Designing a minibinder against a Mycena thioesterase domain-containing protein

The target is a thioesterase domain-containing protein from Mycena, possibly a single domain of it: MGLAFYQEGMVMKKSSIHFCLPPTLRHTRCLPFTLRWPGYTHILHKQTLSLIDPDTGRHVTYGRLAQQVAQIFSAFIERFGDDFDGGRGGIRLGPKAVTFHNLRLHQVYVRDGRVLEAEVSYTRRN

The starting binder has 66 residues: QNSGPLPKFFRLRARKKNGKLSDSDWDKIKDLITDEQMDEAVKKKSASYTLTDDDGNEYEVELRAV

Predicted structure:
């Protein structure tokens, strides 16, 4: 389930590669991550993620970072899937719509030099 | 650690002083909310703020920790 989000996206190709920051942020040890999904504008998630693996002292791998993002999306869908705001262009989440299993993580990137975001697509099954 | 903190979410309610909220207004509100405000909302279960964007638009926002 979470592994499908993980296995079908960027993570399978880069899971053991260390996450690289832009040169201006090369000493950064944590950054806020924000979750954005169309149709859920009234739900806020901002969370500071550690970019340092505590066991090695090096930057986390893409795989480790993707696991954290997957946990956030899984929790979001479980708790707020039914809180779809009905807006045009929104994509309903939940067991009868787009499920966690239907998501693919393409990358985690830095927006505006200060915030992590995730590029996520979905595969809708009828 | 398997016992790490669960992700925290906030339910937002918002009103724009002189107009209707658009999708871009929601994006501005989310960017304007600070870590200190979120921490306060977690501690108090709910907190309200007046936020002002760079264009001078004012928003009344309630953060409810969930």
């Amino acid at each position: 389930m979470g592994l499908a989000f993980y296995q079908e996206g960027m993570v399978m190709k880069k899971s053991s590669i260390h996450f690289c920051l832009p040169p201006t942020l090369r000493h950064t040890r944590c950054l806020p991550f924000t979750l954005r999904w169309p149709g859920y504008t009234h739900i806020l998630h901002k969370q500071t993620l550690s970019l340092i693996d505590p066991d090695t002292g090096r930057h986390v791998t893409y795989g480790r970072l993707a696991q954290q993002v997957a946990q956030i999306f899984s929790a979001f869908i479980e708790r707020f899937g039914d809180d779809f705001d009905g807006g045009r262009g929104g994509i309903r989440l939940g067991p009868k719509a787009v499920t966690f299993h239907n998501l693919r993580l393409h990358q985690v990137y830095v927006r505006d030099g200060r915030v992590l975001e995730a590029e996520v697509s979905y595969t809708r099954r009828n | 650690q398997n016992s790490g903190p669960l992700p925290k979410f906030f339910r937002l309610r918002a009103r724009k002083k002189n107009g209707k909220l658009s999708d871009s207004d929601w994006d501005k509100i989310k960017d304007l909310i600070t870590d200190e405000q979120m921490d306060e909302a977690v501690k108090k279960k709910s907190a309200s703020y007046t936020l002002t964007d760079d264009d001078g638009n004012e928003y009344e926002v309630e953060l409810r920790a969930v």

All structures and effects described here come from computation, and none was measured by experiment.

Were the binder to change phenylalanine 9 to histidine and arginine 11 to glycine, how would it fare? Likely far worse than the start. Phe9 lies against the target's Ile43, His45, Ala75, Phe76 and Phe80, while Arg11 touches Ile43 and Phe80 and forms a salt bridge with Asp83. The variant cannot be placed reliably. Stripping cover from this largely nonpolar patch is a plausible cause, though the two replacements cannot be judged separately.

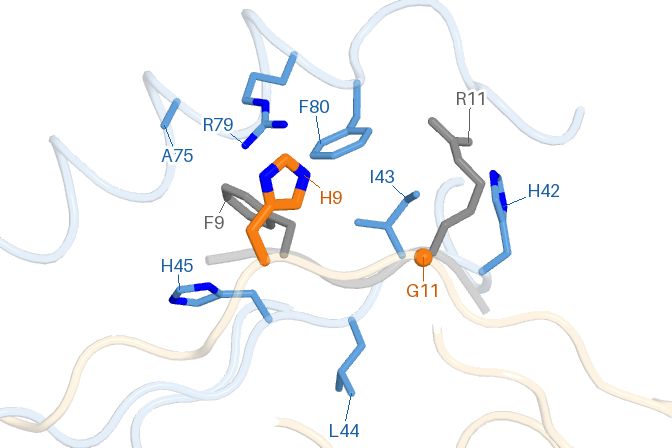
Phenylalanine 9 to histidine and arginine 11 to glycine, overlaid on the earlier pose, with old side chains gray, new ones orange and target residues, including Ile43, His45 and Phe80, blue. These views use one predicted model apiece and draw its polar contacts as dashes; the text follows the consensus of the predictions, so the two can differ.

Does changing methionine 38 to phenylalanine make a tighter or a looser binder? Much looser, by prediction. Met38, in the binder's second helix, rests on the target's Leu44 and Lys46. No dependable complex emerges with phenylalanine, whose rigid ring may fit poorly where a flexible chain sat.

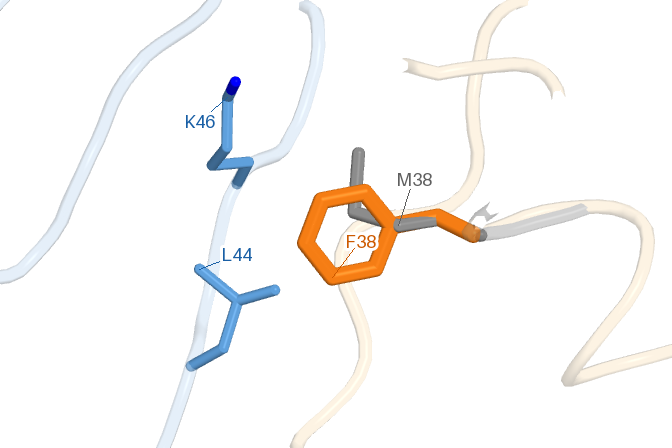
Methionine 38 to phenylalanine, overlaid on the earlier pose beside target Leu44 and Lys46.

Is the interaction likely to be reinforced by changing leucine 12 to asparagine? No, it is likely to be badly undermined. This residue in the binder's first strand keeps its backbone pairing with target His42 and even adds a hydrogen bond there, but stops touching Leu44. Binder Lys8 also loses its bond to target His45, and binder Asp31 comes near the like-charged target Asp112. The new polar contact seems a poor trade for nonpolar packing.

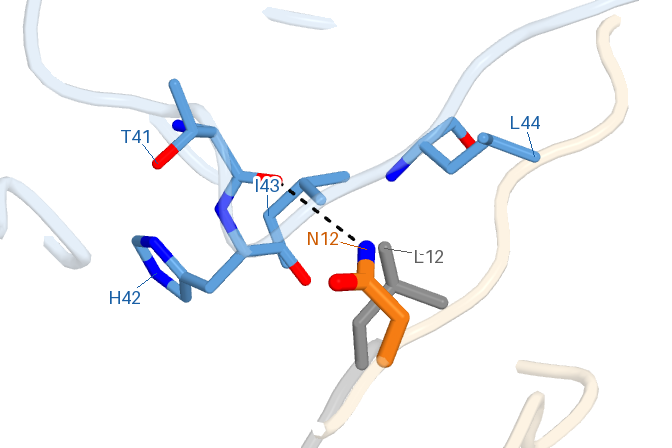
Leucine 12 to asparagine, with target Thr41 through Leu44.

Would you agree that changing lysine 30 to glutamate and aspartate 31 to glutamate gives a better binder? The prediction disagrees: it is far worse. In the binder's first helix, Lys30 donates hydrogen bonds to the backbone of target Thr41 and Ile43, and Asp31 forms salt bridges with target Arg36 and Arg111. Glutamate preserves the charge at 31 but reverses it at 30. With no trustworthy structure for the variant, either could be responsible.

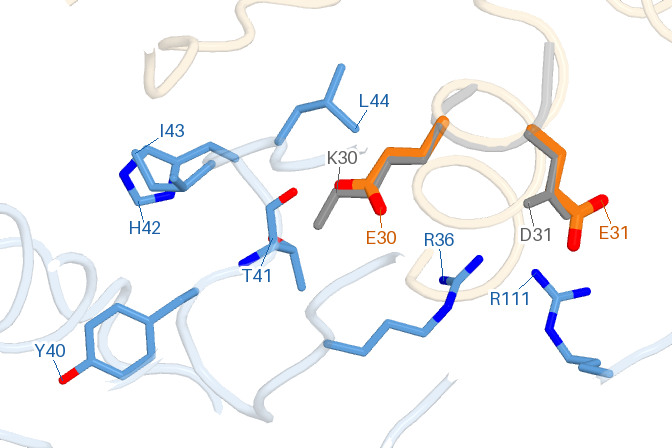
Lysine 30 and aspartate 31 to glutamate, overlaid on the earlier pose near target Arg36, Thr41 and Arg111.

Which binds more strongly, the starting design or a variant changing lysine 30 to glutamate and methionine 38 to phenylalanine? The starting design is predicted to, by a wide margin. Both original side chains touch target Leu44, and the variant finds no convincing position. Phe38 was already harmful alone, so this says little about Glu30.

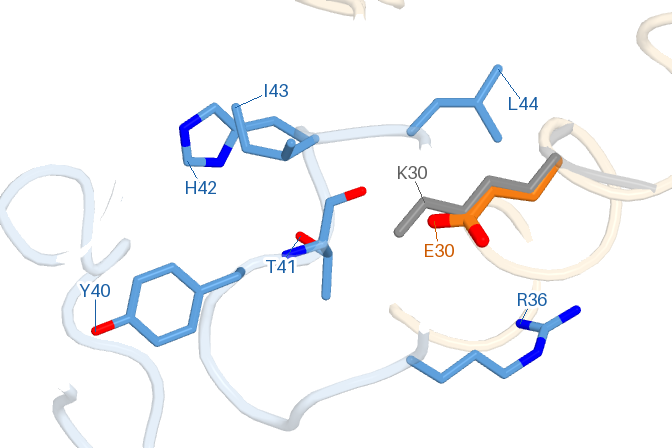
Lysine 30 to glutamate, overlaid on the earlier pose near target Thr41, Ile43 and Leu44.

What verdict describes the expected effect on binding of changing lysine 30 to glutamate and serine 48 to threonine? Decline, and a steep one. The bound arrangement is again uncertain. Ser48, in the binder's second strand, has no lasting contact with the target and threonine resembles it, so suspicion falls on Glu30.

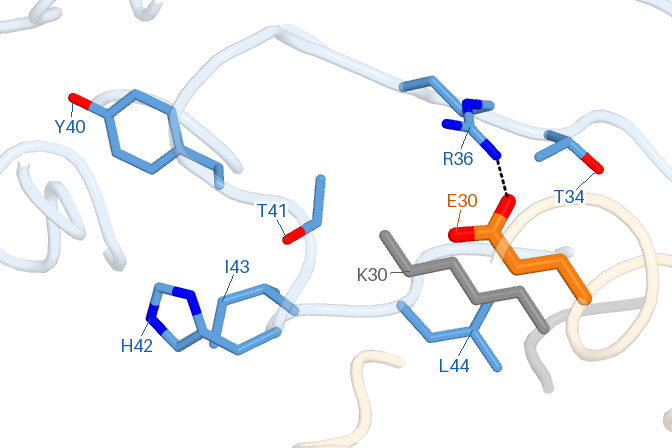
Lysine 30 to glutamate, with target residues including Arg36, Thr41 and Ile43.

How would the binder fare with a change of lysine 30 to histidine? Likely better than the start. His30 keeps a hydrogen bond to the backbone of target Thr41 and contact with Leu44, gives up the bond to Ile43, and bonds through its own backbone to Lys46. Binder Leu6 and Lys8 also gain backbone bonds to target Gln47, so part of the benefit may be indirect. This variant becomes the working design.

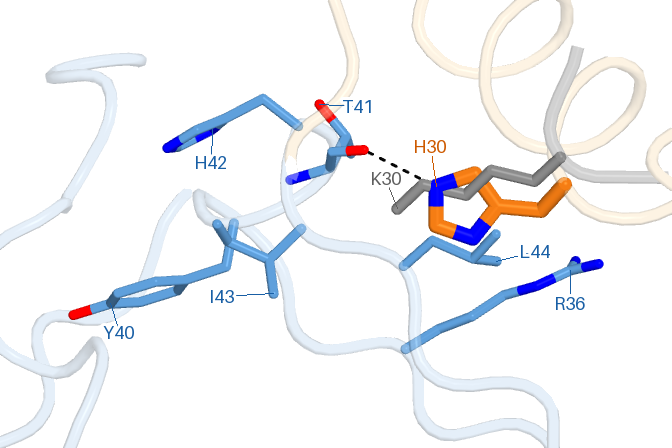
Lysine 30 to histidine, with target residues including Thr41, Ile43 and Leu44.

Relative to the working design, is binding tighter or looser after changing histidine 30 to glutamate? Far looser in the prediction, which yields no reliable complex. Here glutamate is tested alone. Unlike lysine and histidine, its charged side chain cannot donate a hydrogen bond to the backbone of target Thr41, which may explain why every variant carrying it fares poorly.

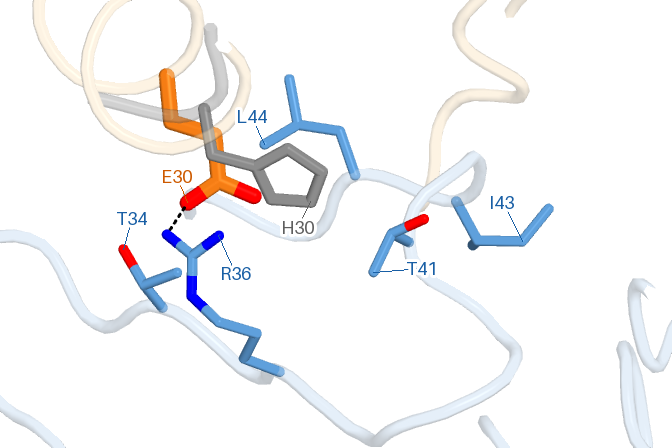
Histidine 30 to glutamate, with target residues including Arg36, Thr41 and Leu44.

Is changing leucine 6 to proline likely to reinforce the interaction? Yes, it likely does. Either residue in this binder loop makes a backbone hydrogen bond to target Gln47, so the contacts do not explain the gain. Proline may stiffen the loop in a useful shape. Pro6 joins His30 in the working design.

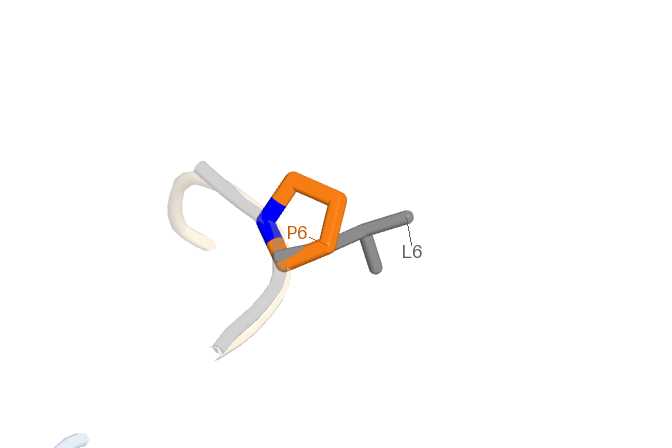
Leucine 6 to proline, with no target residue near enough to draw.

Suppose someone claims that changing aspartate 27 to serine improves binding: would you agree? The prediction says it is about equal. Asp27, in the binder's first helix, forms a salt bridge with target Arg36. Serine instead hydrogen bonds to that arginine through both side chain and backbone, which apparently compensates. The working design keeps Asp27.

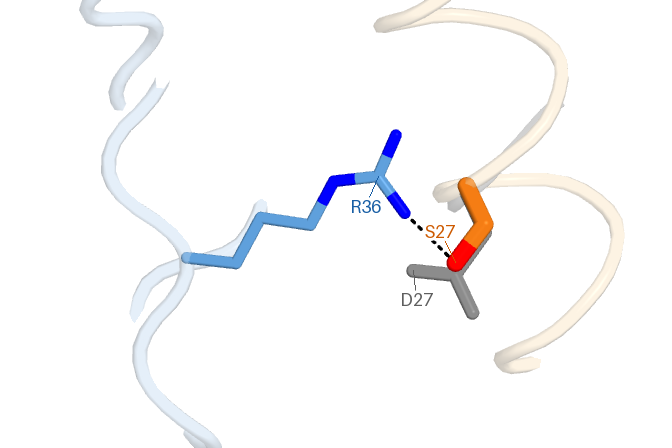
Aspartate 27 to serine, beside target Arg36.

Which holds the target more strongly, the working design or a variant changing proline 7 to leucine and lysine 8 to tyrosine? The working design is expected to, by far. Leu7 touches target Ile72 as proline did, and Tyr8 retains the backbone bond to target His45, but Lys8's bond and packing with Gln47 are gone. That loss or a more flexible loop could be responsible, and neither replacement is tested alone.

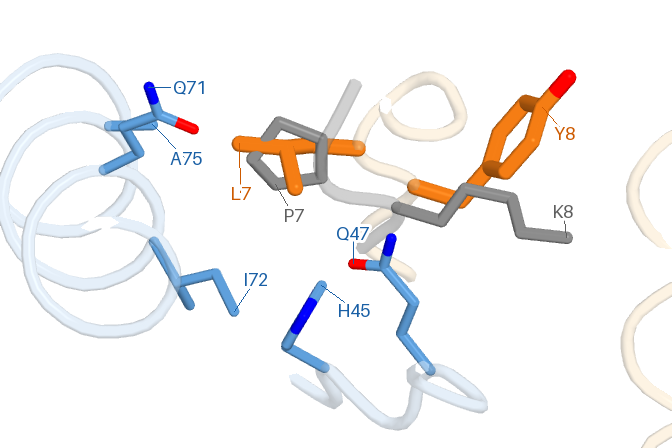
Proline 7 to leucine and lysine 8 to tyrosine, with target residues including His45, Gln47 and Ile72.

What is predicted for binding on changing phenylalanine 10 to histidine and methionine 38 to glutamine? Improvement. His10 preserves the binder strand's backbone pairing and packing with target Leu44. Gln38 still touches Leu44 and now hydrogen bonds to the backbone of target Lys46, a residue methionine only leaned on. Binder Pro7 also regains contact with target Ala75. Glutamine's amide offers a tempting explanation, but the credit belongs to the pair, and both enter the working design.

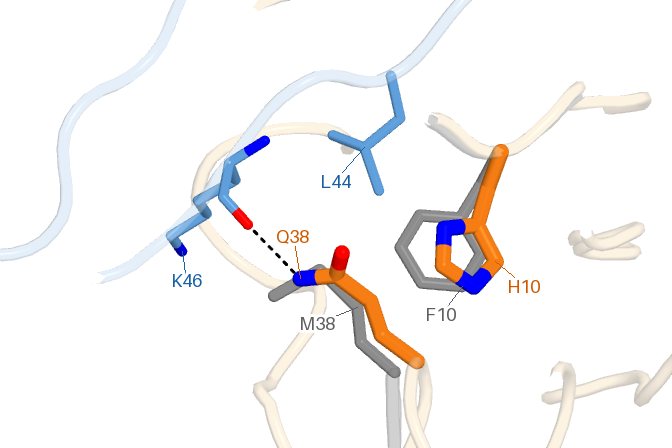
Phenylalanine 10 to histidine and methionine 38 to glutamine, with target Leu44 and Lys46.

Were the binder to change glycine 4 to asparagine, how would it compare? Likely on par with the working design. Gly4, in the binder's opening loop, has no steady partner, whereas asparagine touches and hydrogen bonds to target Gln68. The added contact brings no clear benefit, and Gly4 stays.

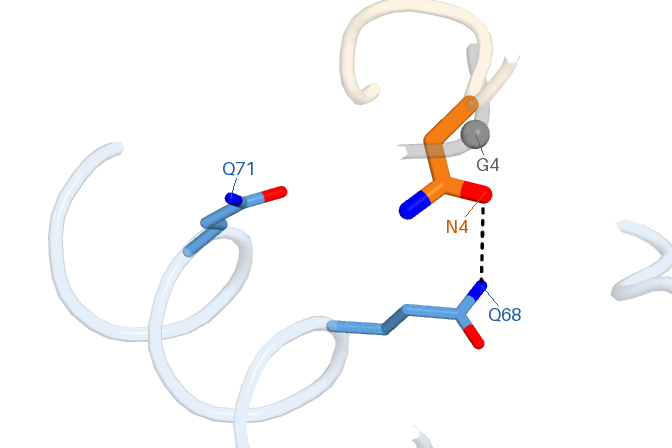
Glycine 4 to asparagine, near target Gln68 and Gln71.

Does changing valine 42 to asparagine tighten or loosen binding? Neither, as predicted affinity is about the same. This position in the binder's second helix makes no persistent target contact with either side chain. The backbone bond from binder His30 to target Lys46 disappears without evident cost. Val42 is retained.

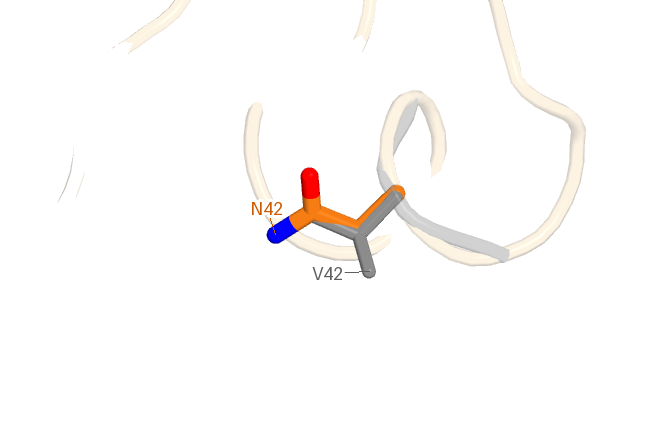
Valine 42 to asparagine, with no target residue near enough to draw.

Is the interaction likely to be strengthened by changing asparagine 2 to phenylalanine? No, it is likely left much as it is. Asn2 only grazes target Arg64, while the ring settles against both Arg64 and Gln68. Packing so near the binder's end may be too loosely held to matter, and Asn2 stays.

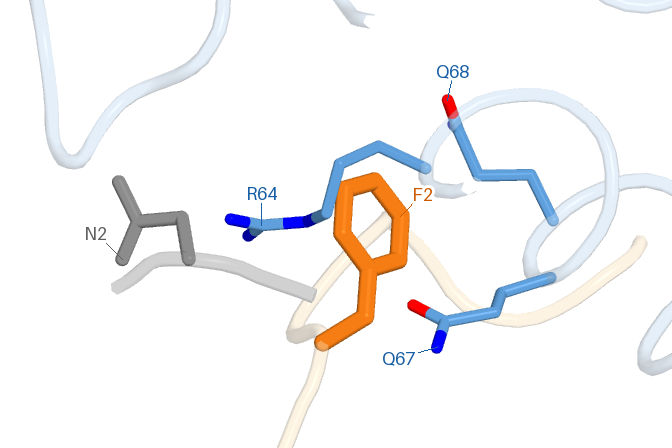
Asparagine 2 to phenylalanine, with the old binder overlaid on the new pose near target Arg64, Gln67 and Gln68.

Would you accept the claim that changing glutamine 37 to isoleucine and glutamine 38 to phenylalanine makes a better binder? The prediction rejects it: binding is far worse. Position 37 has no steady target contact before or after. Phe38 lies against target Leu44, His45 and Lys46 but lacks glutamine's hydrogen bond. Farther off, binder Pro6 and Lys8 lose their bonds to target Gln47, and binder Phe9 leaves target Arg79. The ring may push the binder out of alignment, consistent with its earlier effect alone.

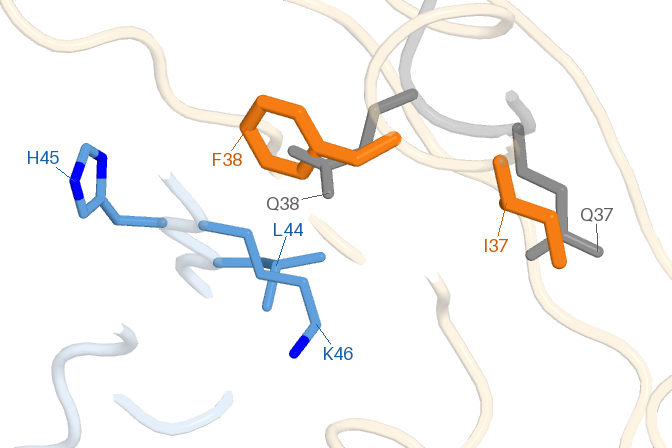
Glutamine 37 to isoleucine and glutamine 38 to phenylalanine, with target Leu44, His45 and Lys46.

Which ranks as the stronger binder, the working design or a variant changing leucine 12 to phenylalanine? The working design, by a large predicted margin. Leu12 fits against target His42 and Leu44, and no credible complex is found with the larger ring. Since asparagine also fares poorly, this site seems to select for size and shape as well as nonpolar character.

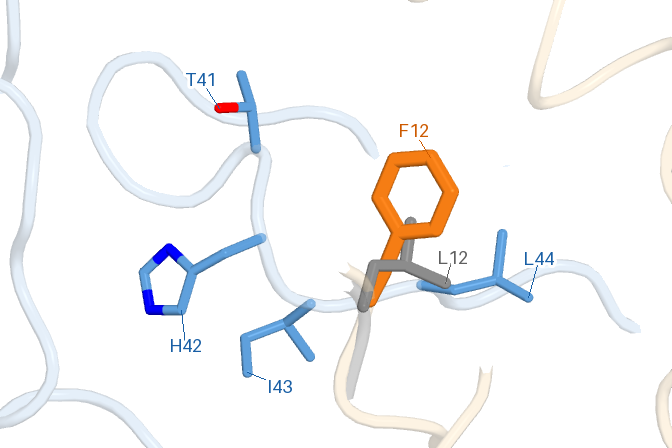
Leucine 12 to phenylalanine, with target Thr41 through Leu44.

The best design overall changes leucine 6 to proline, phenylalanine 10 to histidine, lysine 30 to histidine and methionine 38 to glutamine, and is predicted to bind far better than the start: QNSGPPPKFHRLRARKKNGKLSDSDWDKIHDLITDEQQDEAVKKKSASYTLTDDDGNEYEVELRAV

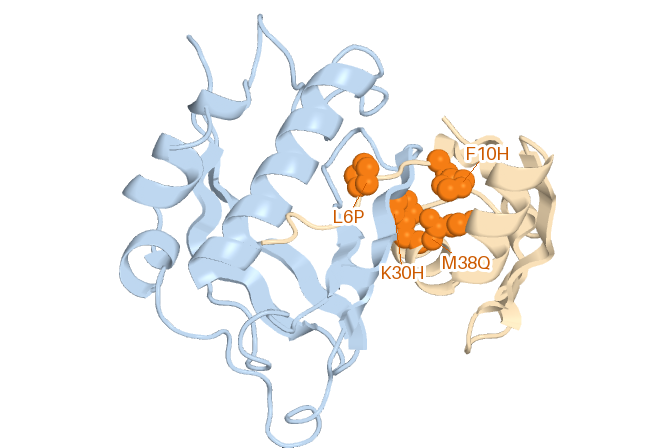
The final complex, with the target pale blue, the binder pale orange and side chains that differ from the start as orange spheres.

The predictions favor a binder that follows the target from Thr41 to Gln47, with backbone hydrogen bonds from binder positions 6, 8, 10 and 12. They favor proline at 6 and keeping Pro7 and Lys8 beside it. Phe9 and Arg11, tested only together, appear best retained to cover the target's nonpolar patch around Ile43 and Phe80 and to pair with Asp83.

Around target Leu44, the preferred binder side chains are a medium-sized nonpolar leucine at 12, a hydrogen bond donor at 30, with histidine the best tried, and a flexible, polar glutamine at 38 alongside histidine at 10. Binder Asp27 and Asp31 meet the target's arginines, though serine serves about as well at 27. The predictions argue against glutamate at 30, phenylalanine at 12 or 38, and asparagine at 12, and show little reward for extra contacts from positions 2 and 4.